The starting design is an antibody Fv that sits against a largely helical surface of its target, an HxlR family transcriptional regulator from Methanobacteriaceae.

Target sequence: MKKIKDYDDNCPIDDTLKLISKKWVIFIIRDIFLGKKQFSEFLEEKTLSNRVLTDTLKFMEDNDLITKQVFENDIKTEYSLTQKGFNLNKILYNMLEYGINEVNSGNLSEKQKEELLNEYETLFKIND

Starting design: VH: QVQLQESGPGLVKPSQTLSLTCSFSGFSSFSSFFRDGWIRQPSGKGLEWLAYISYKDYTLYNPSLKSRLTISKDTSKNQVSLKITSVTAADTAVYFCARSLILYFYYWGQGTLVTVSS VL: DIQMTQSTSSLSASVGDRVTITCRASQRIDIYLAWYQQKPGKAVKLLIYYTKKLHSGVPSRFSGSGSGTDYTLTISSLQQEDFATYFCQQVLSSTRTFGQGTKLEIK

Co-folded model of the target and the binder:
Amino acid sequence: MKKIKDYDDNCPIDDTLKLISKKWVIFIIRDIFLGKKQFSEFLEEKTLSNRVLTDTLKFMEDNDLITKQVFENDIKTEYSLTQKGFNLNKILYNMLEYGINEVNSGNLSEKQKEELLNEYETLFKIND
Amino acid sequence: QVQLQESGPGLVKPSQTLSLTCSFSGFSSFSSFFRDGWIRQPSGKGLEWLAYISYKDYTLYNPSLKSRLTISKDTSKNQVSLKITSVTAADTAVYFCARSLILYFYYWGQGTLVTVSS
Amino acid sequence: DIQMTQSTSSLSASVGDRVTITCRASQRIDIYLAWYQQKPGKAVKLLIYYTKKLHSGVPSRFSGSGSGTDYTLTISSLQQEDFATYFCQQVLSSTRTFGQGTKLEIK
Repeated sequence: MKKIKDYDDNCPIDDTLKLISKKWVIFIIRDIFLGKKQFSEFLEEKTLSNRVLTDTLKFMEDNDLITKQVFENDIKTEYSLTQKGFNLNKILYNMLEYGINEVNSGNLSEKQKEELLNEYETLFKIND
Repeated sequence: QVQLQESGPGLVKPSQTLSLTCSFSGFSSFSSFFRDGWIRQPSGKGLEWLAYISYKDYTLYNPSLKSRLTISKDTSKNQVSLKITSVTAADTAVYFCARSLILYFYYWGQGTLVTVSS
Repeated sequence: DIQMTQSTSSLSASVGDRVTITCRASQRIDIYLAWYQQKPGKAVKLLIYYTKKLHSGVPSRFSGSGSGTDYTLTISSLQQEDFATYFCQQVLSSTRTFGQGTKLEIK
């Protein structure tokens, strides 16, 4: 008897989900687009523990979504996107657009939705 | 139409607590995207950011004033409030509330003057 | 904290002039800069965000530029209604610090 899991689904969506379905990955990507670079900045406005953040950053680094630069003289570590990480920008924007338009539709006027999406569009470098 | 309105005491004596309220109209409720803040401007001087509060009650304060500041919100009244304890003449300013979407303050109140004087 | 410096506190100009207002950050802030306009007795208005993006309804004579630590606001042909105080603000750090302001006055 074959279980459904025995069928190899080569859909590239599954490959993408393996990267972004870890809870904090997409939010850390968002934060880097917001200009955050340091460990302590990623903790802001989240219920994210230091241990979970450490594990998440390690996962992202291991999957080539971010790089780490250590400034030895300043005892400082900064994170930035790789090109692979950067290329999640359109996915991130489309998730936000769907969330704003389809899920969280009760609290914003059409003008406010437009302003919010324009800010995200610029932030994530969607249109040049 | 979104409108922000500051309300405050006008005059406060030194060492007392200054309480300010910002009322929002043109919305049915707070949105998960808004961050609300307070900025002040002493006469003839620049803008000084004081605090903000997110929809999940994350607060951030100007470090130079942090021990004296409390920001809070009352979602049932569509209000955000600021308290400043132990005021001195240096706290005399026009006080603005403002609302941001992500980073930038898109909406500002007209400001309310608070004078600290004996 | 990131300090924002507007070295010119006051600037005199005539209607029709090209005006440039400068702002410097104490460290790199990349695109995370805004410009605001304050007229006497009026609420503050957002003009420009992300260094160069005009907010809705802002006239095209306003433009922003800069990168790293040095930023400018330019008004290409000054109008009577543009006499105001202009503030830059960094939004890279959560403290959202403002410059001291540059007052633009009629010559």

Nothing here is measured: all structures and effects on binding are computed. Residues are numbered sequentially along each chain.

Heavy-chain F33 lies against target I100, N104, L108 and L116, while CDR-H3 covers target E115, L116, E119 and Y120 and reaches L34. Heavy-chain R35, Y52 and Y58 gather around target E45. Light-chain Y32 holds the target's F33 to G35 stretch, and light-chain Y50 rests on target E119, T122 and L123.

## Trial 1

What does F to Q at heavy-chain position 33 do?

Result: The substitution is predicted to be harmless, and the start remains the running best. Glutamine keeps target L116 but gives up I100, N104 and L108. The contacts do not explain why this costs so little.

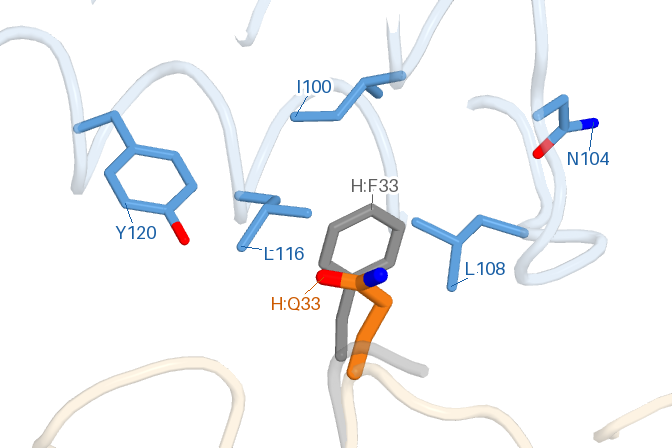
Heavy-chain F (gray) to Q (orange) at position 33, with target I100, N104, L108 and L116 (blue). Here and below, any dashes link polar atoms that lie close in one sampled model; a bond that most other predictions lack is treated as absent in the text.

## Trial 2

How does S to N at heavy-chain position 31 fare?

Result: It comes out about level in the prediction and is not kept. Serine only grazes target N107 and L108, and asparagine grazes L108, suggesting a peripheral position.

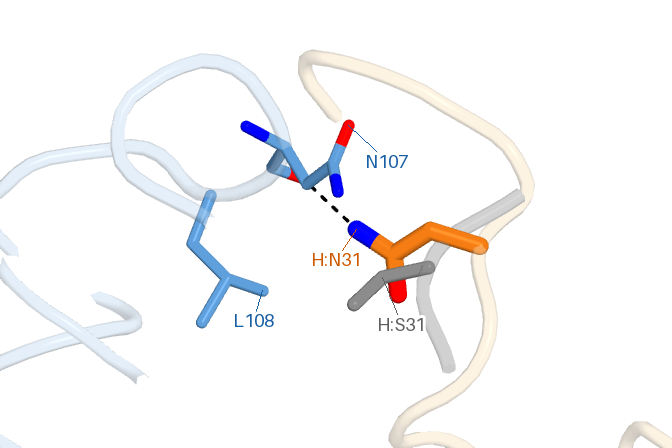
Heavy-chain S to N at position 31, near target N107 and L108.

## Trial 3

What about L to I at heavy-chain position 101 with Y to I at light-chain position 32?

Result: The pair is a predicted loss. Heavy-chain I101 keeps target L116 but loses E115. Light-chain Y32 hydrogen-bonds to the backbone of target F33 and G35 and lies against L34 and G35, whereas isoleucine, shorter and without a hydroxyl, only brushes them. Either substitution could be responsible.

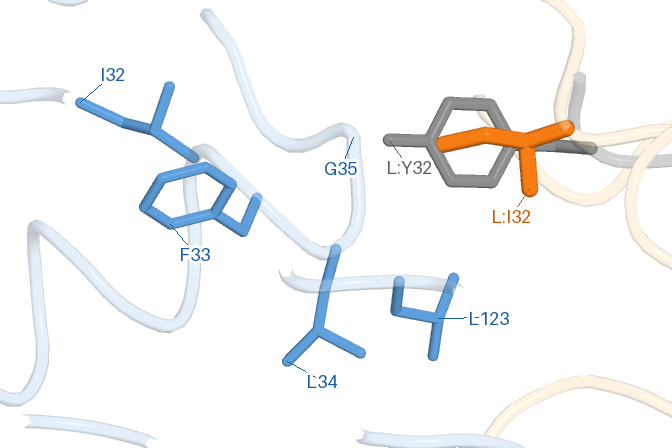
Light-chain Y to I at position 32, with target F33, L34 and G35.

## Trial 4

What if Y to I at light-chain position 32 comes with Y to N at heavy-chain position 58?

Result: The design comes out behind in the prediction. The light-chain tyrosine's hydrogen bonds vanish again. Heavy-chain N58 bonds to the backbone of target E45 but gives up tyrosine's contacts with K46 and T47. This trial cannot separate the two effects.

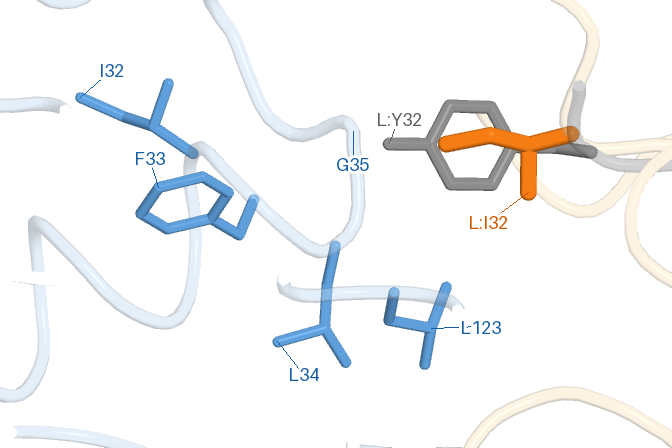
Light-chain Y to I at position 32, beside target L34 and G35.

## Trial 5

What follows from K to N at heavy-chain position 56?

Result: This is a predicted gain and becomes the running best. Lysine makes no lasting target contact, while asparagine hydrogen-bonds to the backbone of target E45. A short amide seems better placed for this loop than a long, flexible side chain.

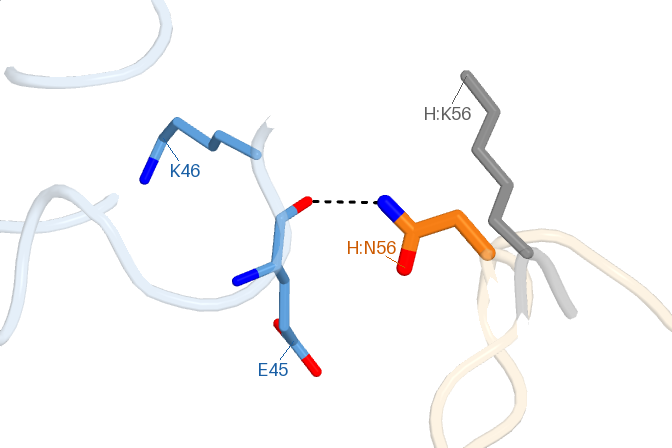
Heavy-chain K to N at position 56, with target E45 and K46.

## Trial 6

How do two heavy-chain substitutions fare, Y to K at position 58 and L to W at position 103?

Result: Together they are predicted to be harmful. Tyrosine now rests on target E44 and E45, and lysine keeps only E45. Tryptophan adds a hydrogen bond to the backbone of target L34 and touches K36, but leucine's backbone bond to target E119 is gone. Either loss may matter.

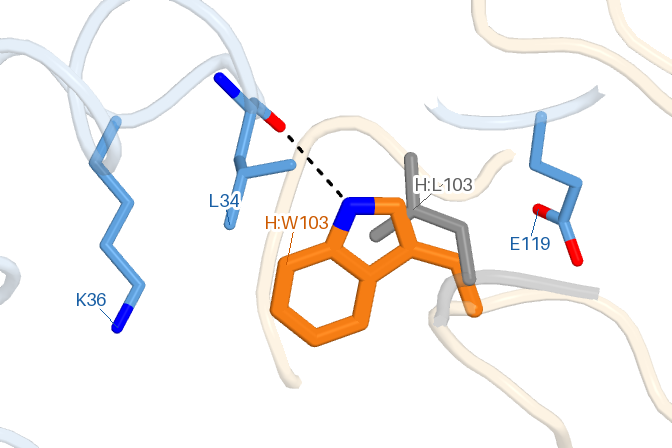
Heavy-chain L to W at position 103, with target L34, K36 and E119.

## Trial 7

What does H to W at light-chain position 55 do?

Result: It falls behind in the prediction. Tryptophan presses on target E115, which histidine hardly reaches, but heavy-chain Y104 loses contact with target E119. The larger ring may disturb CDR-H3.

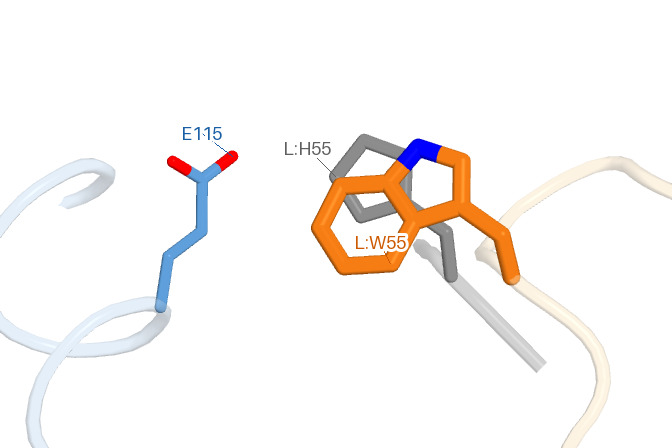
Light-chain H to W at position 55, beside target E115.

## Trial 8

What about L to Y at heavy-chain position 60?

Result: The prediction is essentially unchanged, so leucine stays. Unlike leucine, tyrosine reaches target E44 and hydrogen-bonds to E45. Light-chain S94 loses its bond to target E44, perhaps offsetting this.

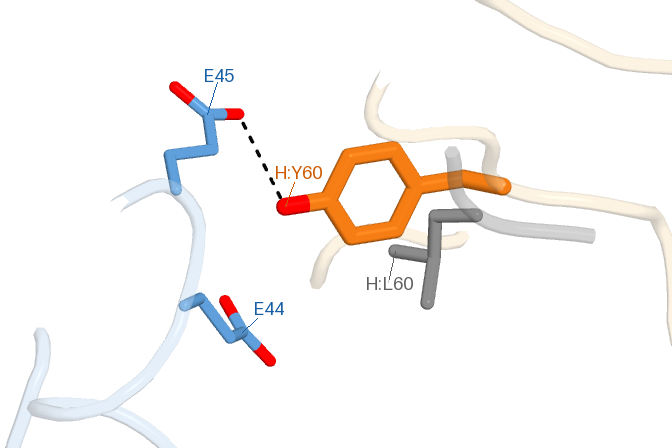
Heavy-chain L to Y at position 60, with target E44 and E45.

## Trial 9

How does Y to N at heavy-chain position 58 fare alone?

Result: It is a predicted loss. The ring's contact with target E44 disappears, and heavy-chain N58 bonds to the backbone of target E45 while heavy-chain N56 stops doing so. The asparagines may compete, leaving nothing to pay for the missing ring.

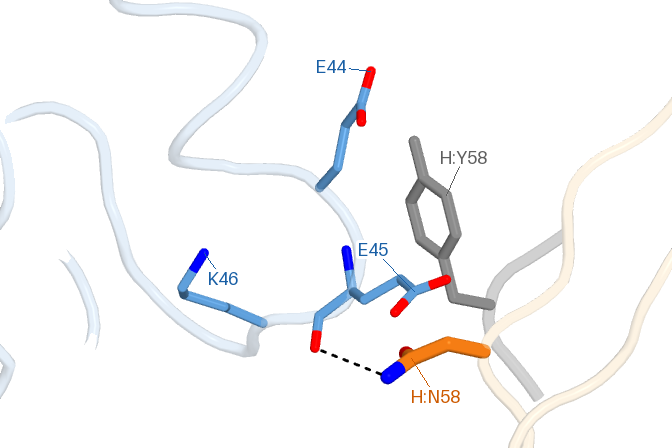
Heavy-chain Y to N at position 58, with target E44, E45 and K46.

## Trial 10

What happens with L to Q at heavy-chain position 103?

Result: The substitution is predicted to be helpful and joins heavy-chain N56 in the running best. Glutamine preserves leucine's contact with target L34 and its backbone bond to target E119, and adds a hydrogen bond to the L34 backbone. The slim amide probably helps by satisfying a polar group without displacing anything.

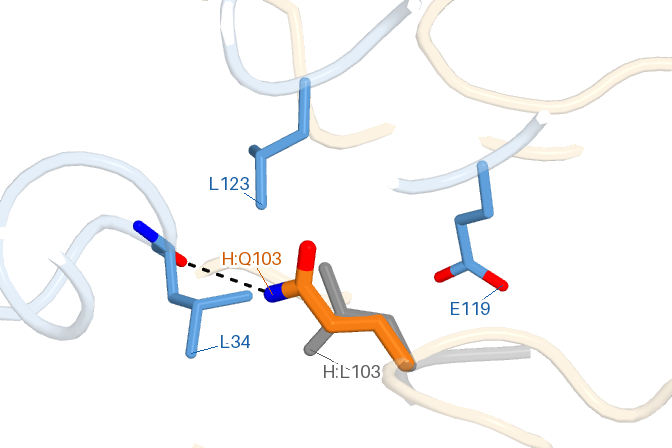
Heavy-chain L to Q at position 103, with target L34 and E119.

## Trial 11

What about I to V at position 102 with Y to F at position 104, both in the heavy chain?

Result: The pair comes out ahead in the prediction, and both are carried forward. Valine keeps target E119 and Y120 but leaves L116, while phenylalanine lies on target E119 as tyrosine does. These contacts do not explain the gain, and neither substitution can be credited alone.

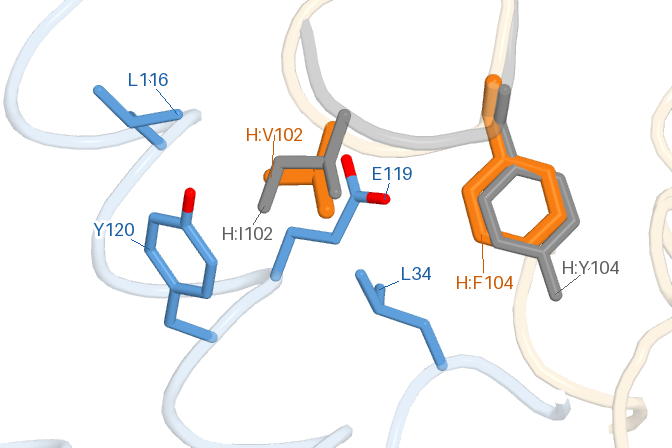
Heavy-chain I to V at position 102 and Y to F at position 104, with target L116, E119 and Y120.

## Trial 12

What do F to L at heavy-chain position 34 and Y to N at heavy-chain position 106 do together?

Result: They are predicted to be harmless but are not kept. Leucine maintains the contact with target L108. Asparagine loses tyrosine's packing against target E115 and E119 yet still hydrogen-bonds to E119, which may be enough.

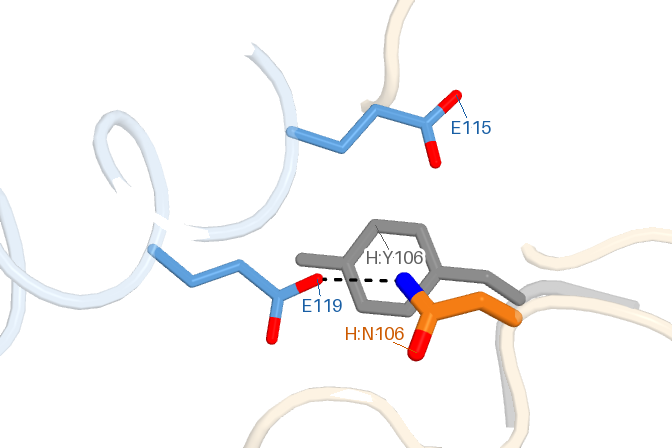
Heavy-chain Y to N at position 106, with target E115 and E119.

## Trial 13

What if the heavy chain takes Q to L at position 103 and F to Y at position 104?

Result: The predicted loss is large. Leucine cannot make glutamine's hydrogen bond to the backbone of target L34, consistent with trial 10. Tyrosine touches target E119 as phenylalanine does, so its share of the loss is unclear.

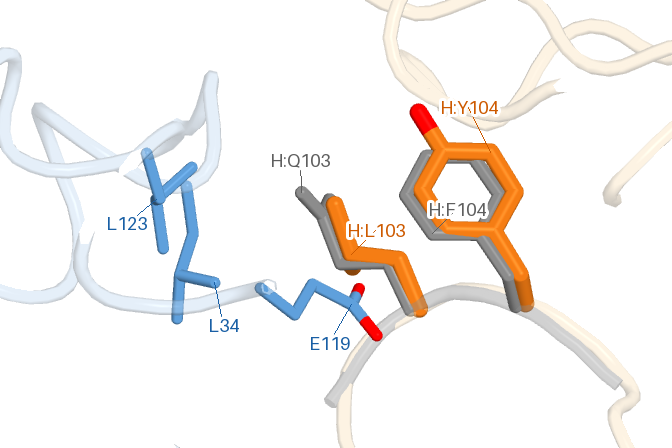
Heavy-chain Q to L at position 103 and F to Y at position 104, with target L34 and E119.

## Trial 14

How does Y to S at light-chain position 50 fare?

Result: It is predicted to be harmful. Tyrosine spans target E119, T122 and L123, whereas serine reaches only T122. Other binder residues pick up target L123, apparently without replacing the broad ring.

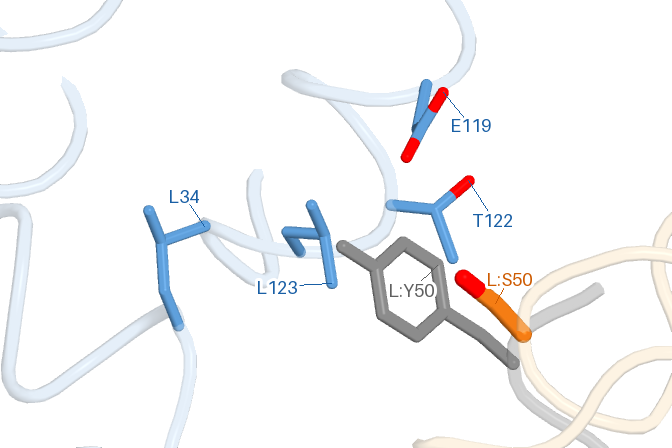
Light-chain Y to S at position 50, with target E119, T122 and L123.

## Trial 15

What does L to N at heavy-chain position 101 do?

Result: The prediction hardly moves, and leucine stays. Asparagine keeps target L116 and loses E115, suggesting that this position need not be hydrophobic.

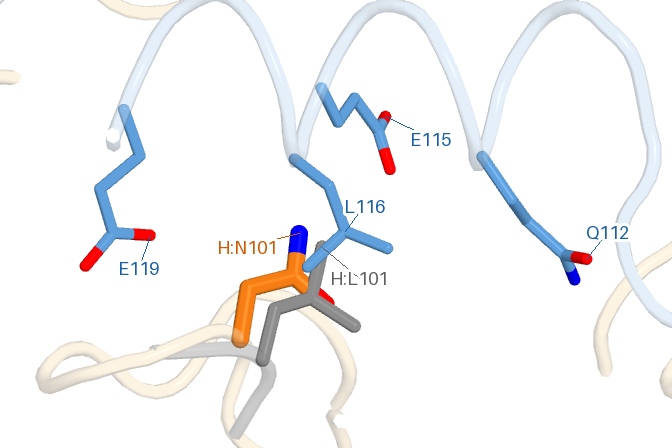
Heavy-chain L to N at position 101, with target E115 and L116.

## Trial 16

What about Y to R at heavy-chain position 52?

Result: It is predicted to be neutral and is not adopted. Tyrosine only skims target E45 in the running best, while arginine forms a salt bridge with it. Heavy-chain R35 already pairs with that glutamate, so another charge may add little.

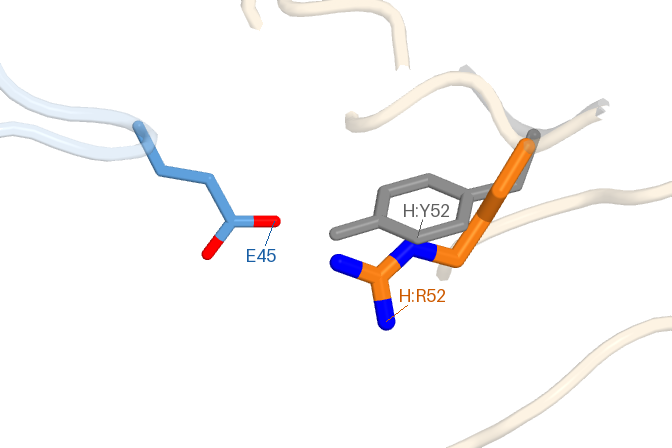
Heavy-chain Y to R at position 52, beside target E45.

## Trial 17

What happens with L to I at light-chain position 92?

Result: The two come out about even in the prediction, and the running best stands. Both of these similar hydrophobic side chains rest on target G35.

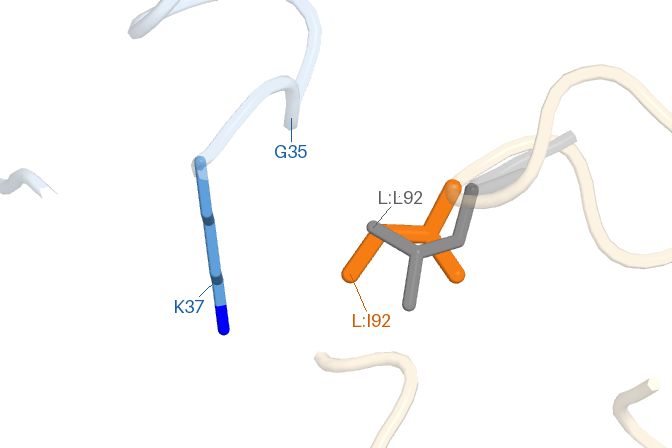
Light-chain L to I at position 92, with target G35 and K37.

## What the predictions favor

The overall best is the design from trial 11, which comes out far ahead of the start in the prediction and has a confidently modelled interface. It carries heavy-chain N56, V102, Q103 and F104.

Final design: VH: QVQLQESGPGLVKPSQTLSLTCSFSGFSSFSSFFRDGWIRQPSGKGLEWLAYISYNDYTLYNPSLKSRLTISKDTSKNQVSLKITSVTAADTAVYFCARSLVQFFYYWGQGTLVTVSS VL: DIQMTQSTSSLSASVGDRVTITCRASQRIDIYLAWYQQKPGKAVKLLIYYTKKLHSGVPSRFSGSGSGTDYTLTISSLQQEDFATYFCQQVLSSTRTFGQGTKLEIK

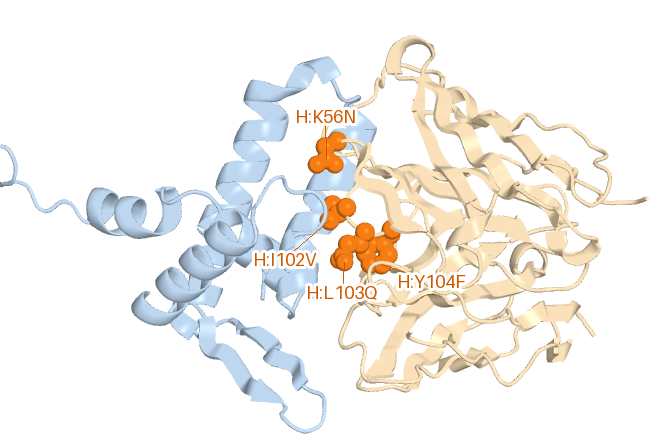
The final complex, with the target pale blue, the binder pale orange and side chains that differ from the start as orange spheres.

Around target L34 and G35, the predictions favor side chains that hydrogen-bond to the backbone: glutamine at heavy-chain 103 and probably tyrosine at light-chain 32, which is only replaced in pairs. At target E44 and E45, they favor a short amide at heavy-chain 56 and an aromatic ring at heavy-chain 58. Along the target helix bearing E119, they favor tyrosine at light-chain 50 and the combination of heavy-chain V102 and F104.

The predictions argue against giving up the rings at heavy-chain 58 or light-chain 50, returning to leucine at heavy-chain 103, or placing tryptophan at light-chain 55. Further contacts to target E45 from heavy-chain 52 or 60 bring no clear predicted gain.